# Fitting a minibinder to a cation transporter from Magnetospirillum

This site on a Magnetospirillum cation transporter posed a mixed chemical problem. A helix exposed greasy and aromatic side chains, which favor burial, next to basic ones, which favor water or an acidic partner. A 76-residue minibinder had to accommodate both. Every structure and binding effect described here was a model's prediction, and none was measured.

Target sequence: MDKVAALEVRHRISLAGSAEIAAAALAGLPGLVQVEGRGQRLDLAYDLRLVNLDSILTVVRLAGIQPKTSMLARLHRAWIRFTDDNALSSATDPGHGCCSRPPKGR

Starting binder: LSEEEREFLISLAKYAREYLEGKGKGNNEPMGAFAFSALYELFKMGDGEVAEFFKEFDPELYEYLKKAIKIIEKMQ

Predicted complex (target, then binder):
């Protein structure tokens, strides 16, 4: 279980449809650690090394559920992508990003 | 406003405040710049629910953002 460090993030997303249906469609998706749907609120925990928000939303849309389209909801998802990209970039350093390898510079 | 929308707005306020309060410290967090830009867009669109939320949640930040938006609009 702890052999490969998971890069787990947790986010809550607004949908324009049943989050229960969306959660059911996501069941078993590789990289999803936890998913819960309540009303139009989808709670996600996922491993960025295996899956990202865009992949999750593709599955949700295939199930017939759209993400909420308001400006606030779109900005929230952009925020999630931005923070996820930053976390993933740091974690994908070939040297694992830990102190076991001396940094080249100062 | 839904529960997750409120949580997101609170996060934006946090990062925007840290960004504004940290000017001159050299801690120029891209998260804060994003938060400020997002709040600018939300206030520019005239979403009354967002403005009303901030008037109650953080009136100092609300007033600062209104002033900042007017300055930015002049620079256009």

The binder's first helix reached the target's strand residues R12, S14 and R41 and loop residue K68. Its first and second helices both lay against the target's helical stretch from M71 to F82. Each trial mutated the running best, initially the starting binder.

## Trial 1: E3A, A38R

Binder E3, in the first helix, formed salt bridges with target R12 and R41, while A38, in the second, rested on target L75. The two mutations greatly loosened the predicted grip, and no reliable pose emerged. Losing an acid and pushing a long cation against leucine could each have contributed.

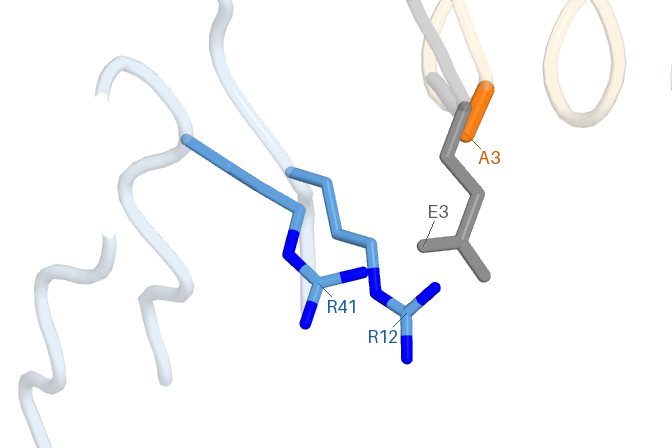
E3A near target R12 and R41, with the old side chain gray, the new one orange and target residues blue. Each close-up shows one of several predicted models, with close polar atoms joined by dashes; the description keeps to bonds found in a majority of the models.

## Trial 2: L42F, M45K

In the binder's second helix, L42 lay against target L72 and L75, and M45 against M71. In the model, this variant performed worse than the running best. Its placement was uncertain, but a rigid ring and a charged amine may have suited this aliphatic patch poorly.

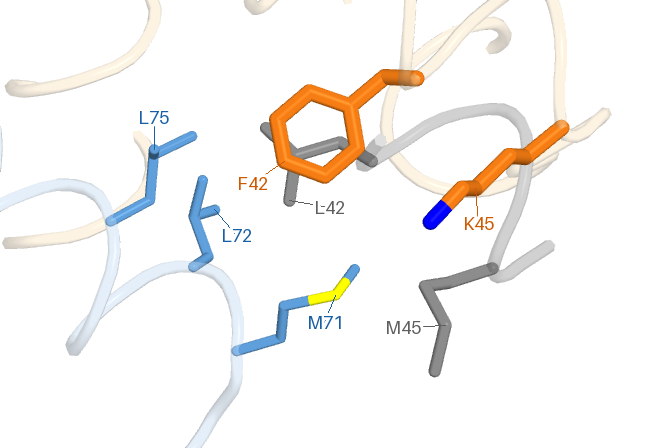
L42F and M45K beside target M71, L72 and L75.

## Trial 3: E4D, L42G

Binder E4 leaned on target R12 and hydrogen-bonded to S14, while L42 covered target L72 and L75. It seemed that these mutations left predicted affinity far lower, with no dependable pose. Aspartate has a shorter reach, and glycine both removes packing surface and destabilizes helices.

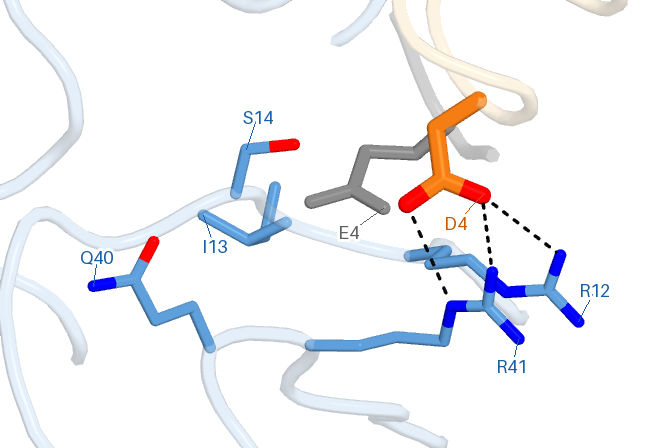
E4D near target R12, S14 and R41.

## Trial 4: F8Y, L9A, F34A, A38L

Binder F8 nestled among target L72, L75, H76 and W79, and L9 touched L72. F34 met target A78, W79 and F82, and A38 met L75. Carrying all four mutations, the binder was predicted to bind far worse than the running best. The model could not place it confidently; the two alanines plausibly stripped away hydrophobic surface.

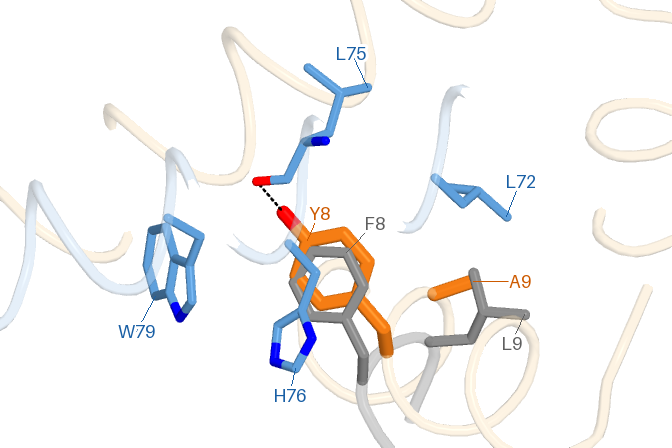
F8Y and L9A beside target L72, L75, H76 and W79.

## Trial 5: F8S, L9D

Binder F8 spanned the target from L72 to W79, with L9 beside it on L72. These mutations sharply weakened the modelled grip and left the pose unresolved. Small polar or charged groups were probably poor cover for leucine and tryptophan.

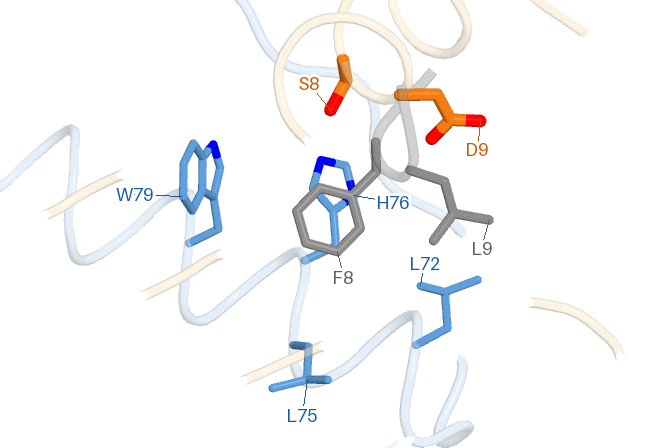
F8S and L9D, overlaid on the earlier pose, with target L72, L75, H76 and W79.

## Trial 6: E5K, A38I

Binder E5 paired with target K68 and lay against L72, while A38 faced target L75. The variant performed far worse than the running best in the prediction. No trustworthy pose was found, though placing lysine opposite lysine could have turned attraction into repulsion.

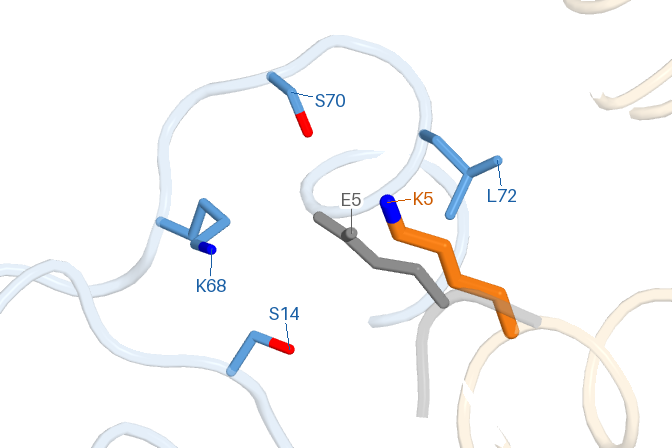
E5K near target K68, S70 and L72.

## Trial 7: E5H, L12H

Binder E5 held the salt bridge to target K68, and L12, further along the first helix, touched target W79. Computed affinity came out much lower, without a settled pose. Histidine, polar and mostly neutral, probably replaced neither the acid nor the greasy leucine well.

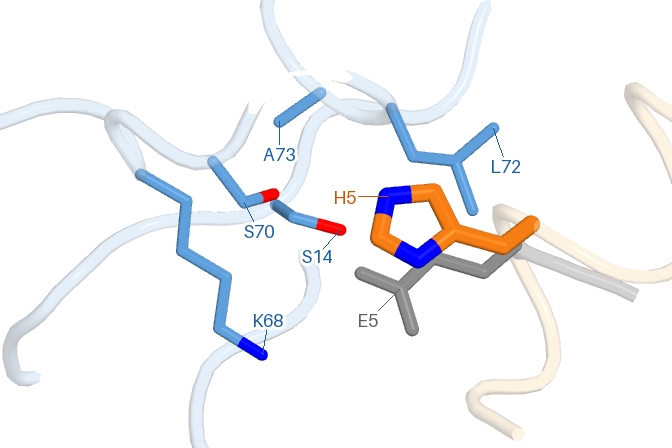
E5H near target K68, S70 and L72.

## Trial 8: E7D, L12H, M31W, F34Y

Binder E7 formed a salt bridge with target R12. L12, M31 and F34 all touched target W79, and the last two also reached F82. With these mutations, the binder was expected to bind far worse than the running best. Its position was unclear, but added bulk and polarity around W79 may have disturbed the fit.

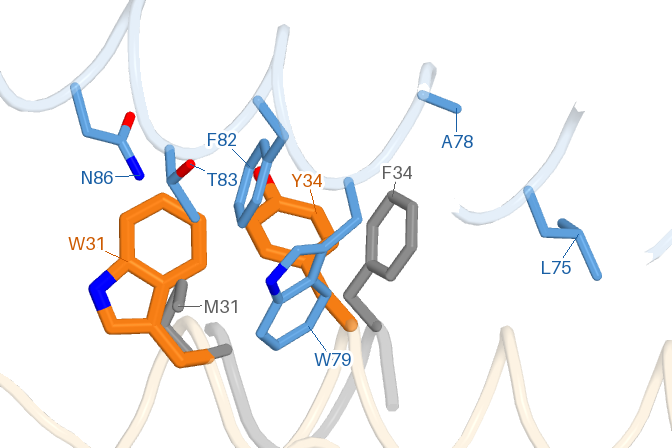
M31W and F34Y, overlaid on the earlier pose, near target W79 and F82.

## Trial 9: S2V, E4Y, L9W, A38M

Binder S2, in the opening loop, grazed target S14, to which E4 hydrogen-bonded. L9 and A38 rested on target L72 and L75 respectively. The mutations loosened the predicted grip, and the pose was unreliable. Larger side chains may have crowded the interface, though no single cause could be separated.

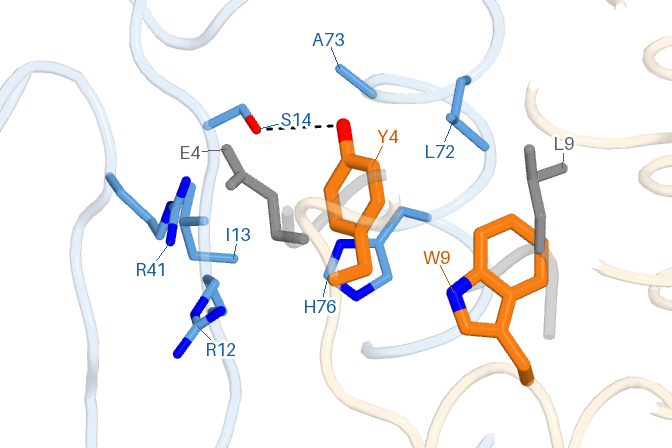
E4Y and L9W near target R12, S14, L72 and H76.

## Trial 10: F34P, A35Y

Binder F34 lay on target A78, W79 and F82, while A35 only brushed W79. The variant's computed performance fell far below the running best, with no convincing pose. Proline removed an aromatic ring and probably distorted the second helix, and tyrosine may have lacked room.

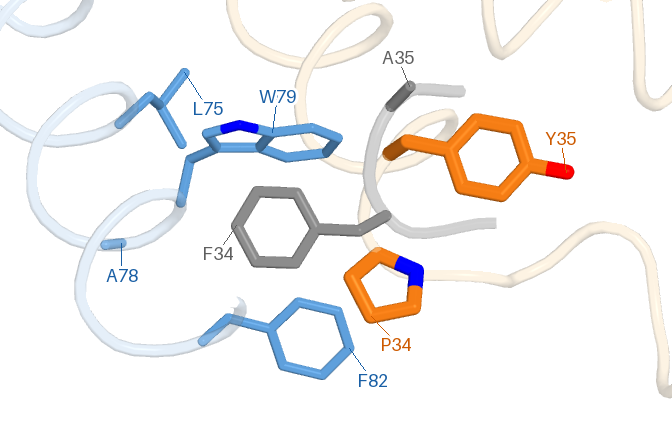
F34P and A35Y, overlaid on the earlier pose, near target A78, W79 and F82.

## Trial 11: A33R, E41I

Binder A33 and E41, both in the second helix, made no lasting contact with the target. It seemed that these mutations left predicted affinity higher, and the variant became the running best. I41 now met target M71, binder E4 gained contact with target R41, and R33 made no steady contact. Replacing an acid with a hydrocarbon probably extended the hydrophobic patch, although E41I was not tested alone.

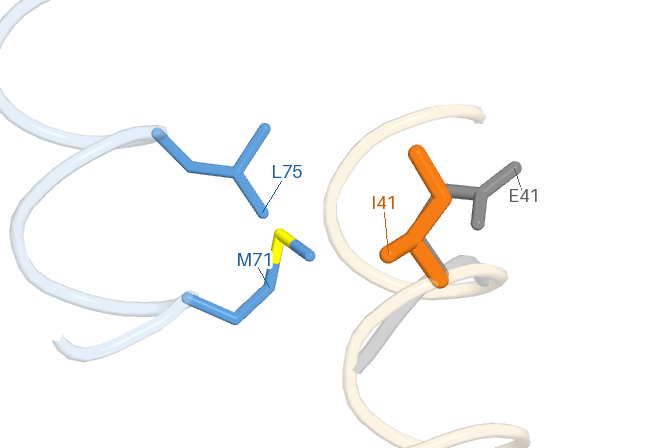
E41I beside target M71 and L75.

## Trial 12: S2P, P30G, M31Y, S37E

Binder S2 skimmed target S14, P30 skimmed F82, and S37 had no steady partner. M31 lay against target W79, F82 and T83. Carrying these mutations, the binder was predicted to bind better than the running best, and all four were kept.

Y31 retained methionine's contacts and reached target N86, forming a hydrogen bond. P2 grazed target K68, G30 still grazed F82, and E37 remained unpartnered. A ring with a polar tip plausibly suited this boundary between aromatic and polar residues, but the gain belonged to the set.

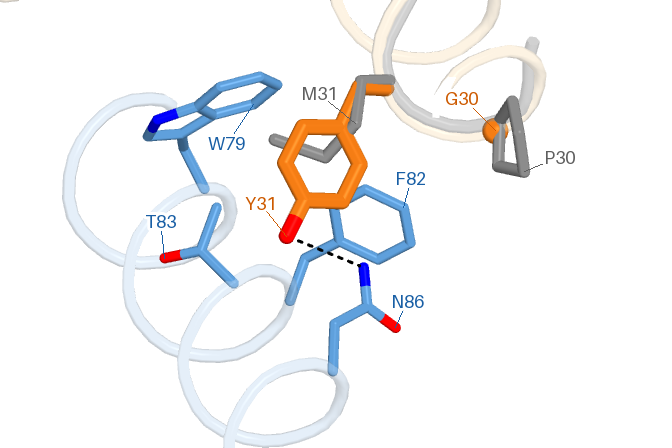
M31Y and P30G near target W79, F82, T83 and N86.

## Trial 13: E4Y, F34M

Binder E4 touched target R12 and R41 and hydrogen-bonded to S14, while F34 covered target A78, W79 and F82. The mutations greatly loosened the modelled grip.

Y4 kept the same neighbors but lost the hydrogen bond, and M34 no longer reached A78. Binder A35 gained contact with target W79, but E3 lost its salt bridge to R12, A38 left L75, and M45 left M71. These scattered losses suggested that the whole binder had shifted.

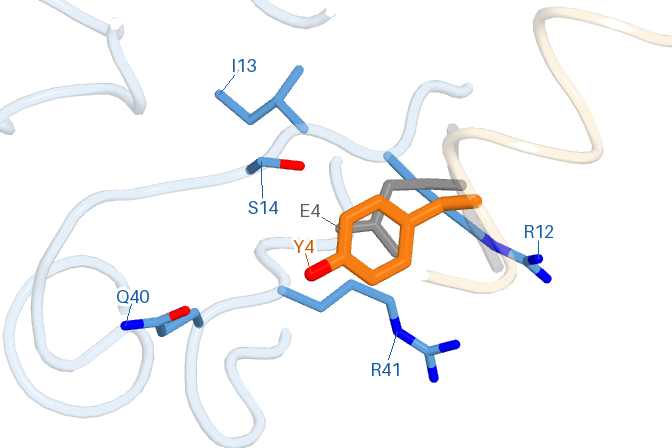
E4Y near target R12, S14 and R41.

## Trial 14: E4D, E5S, F8M, L42A

Binder E4 and E5 bonded to target S14 and K68 respectively. F8 sat among target L72, L75, H76 and W79, and L42 against M71, L72 and L75. The variant was predicted to perform far worse than the running best and could not be placed reliably. Smaller side chains probably weakened polar and hydrophobic contacts together.

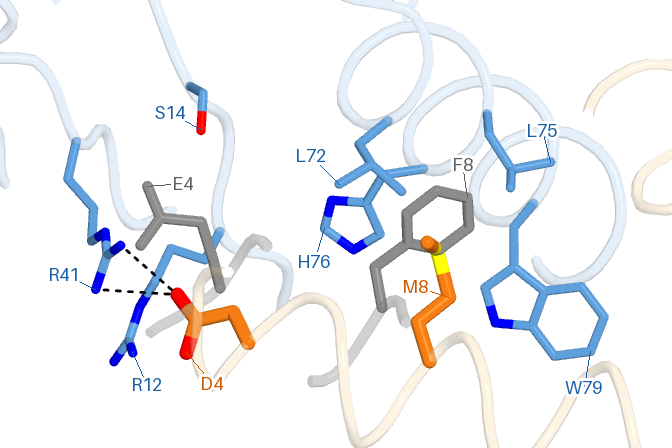
F8M and E4D near target R12, S14, L75 and W79.

## Trial 15: K23R, A38I

Binder K23, in a loop, had no steady target partner, and A38 touched target L75. Predicted affinity seemed to stay about where it was, so the running best was retained. R23 remained unpartnered. I38 reached target W79 as well as L75, and binder A35 also met W79, but I41 lost target M71. The gains and the loss may have cancelled.

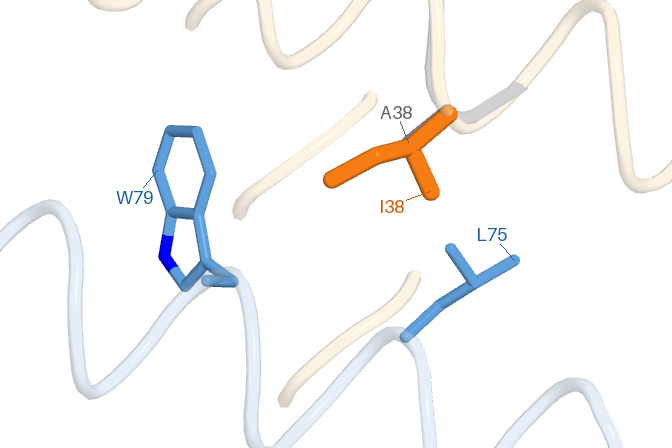
A38I beside target L75 and W79, with the old binder overlaid on the new pose.

## Trial 16: L1A, E4K, E7M, M45F

Binder L1 brushed target L72, E4 contacted R12, S14 and R41, E7 paired with R12, and M45 touched M71. Carrying these mutations, the binder was computed to bind far worse than the running best, with no secure pose. Removing two acids and adding a cation beside the target's arginines was a likely cost.

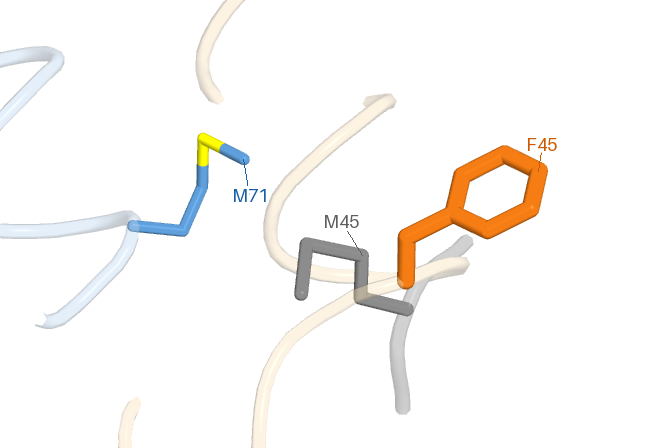
M45F, overlaid on the earlier pose, beside target M71.

## Trial 17: I69V, K74A

Binder I69 and K74 lay in the fourth helix, without steady target contact. The mutations tightened the predicted grip, and both were carried forward. Neither new residue engaged the target, so the contacts did not explain the gain.

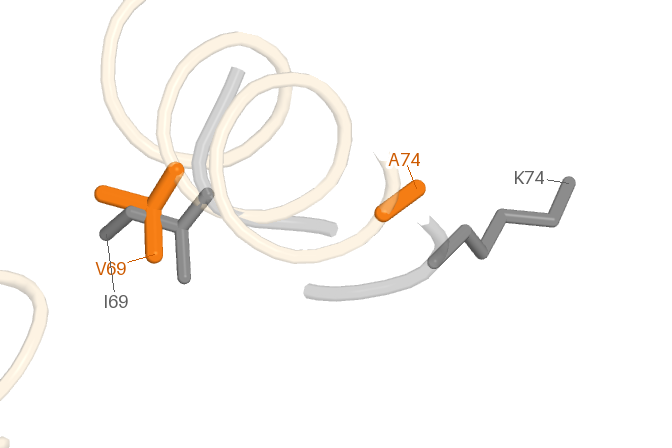
I69V and K74A, with no target residue close enough to draw.

## Trial 18: A38I, I72W

Binder A38 rested on target L75, while the binder's I72, in the fourth helix, had no steady target partner. In the model, the variant performed worse than the running best and was dropped. I38 and A35 again gained target W79 while I41 lost M71, and W72 stayed off the interface. Since A38I had been tolerated in trial 15, the tryptophan may have disturbed the binder's own packing, though the backgrounds differed.

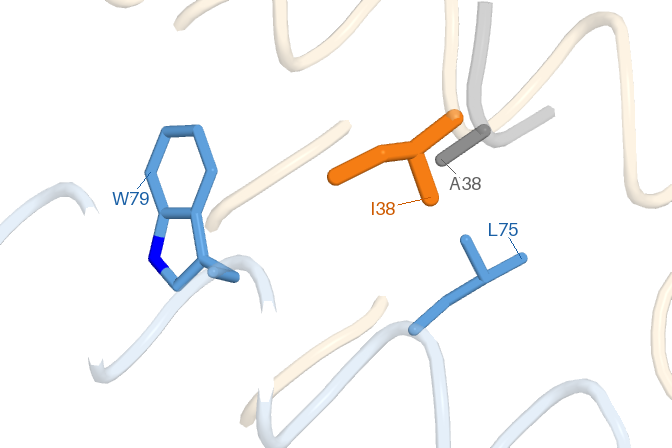
A38I beside target L75 and W79.

## What the target wants from a binder

The best design came from trial 17 and carried S2P, P30G, M31Y, A33R, S37E, E41I, I69V and K74A. It was predicted to bind far better than the start, with a confidently modelled interface.

Final binder: LPEEEREFLISLAKYAREYLEGKGKGNNEGYGRFAFEALYILFKMGDGEVAEFFKEFDPELYEYLKKAVKIIEAMQ

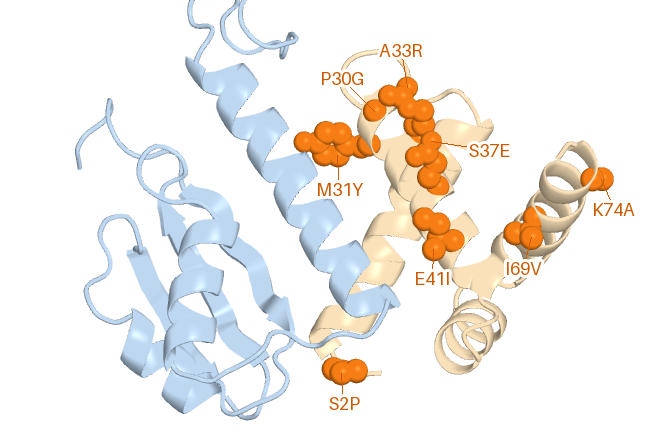
The final complex, with the target pale blue, the binder pale orange and the changed side chains as orange spheres.

The predictions favored glutamates at binder positions 3, 4, 5 and 7, facing target R12, S14, R41 and K68. Along the target helix they favored a continuous hydrophobic face: F8 and F34 flanking target W79, supported by L9, L12 and Y15, with I41, L42 and M45 covering the patch of M71, L72 and L75. Tyrosine suited position 31, reaching target N86, although its hydrogen bond was absent from the final model. Alanine sufficed at position 38, where isoleucine brought no net gain.

The predictions disfavored variants that shortened, neutralized or reversed the acids, put charge into the hydrophobic face, shrank its large residues or placed proline midway along the second helix. Because mutations always came in groups, each single-position preference remained an inference.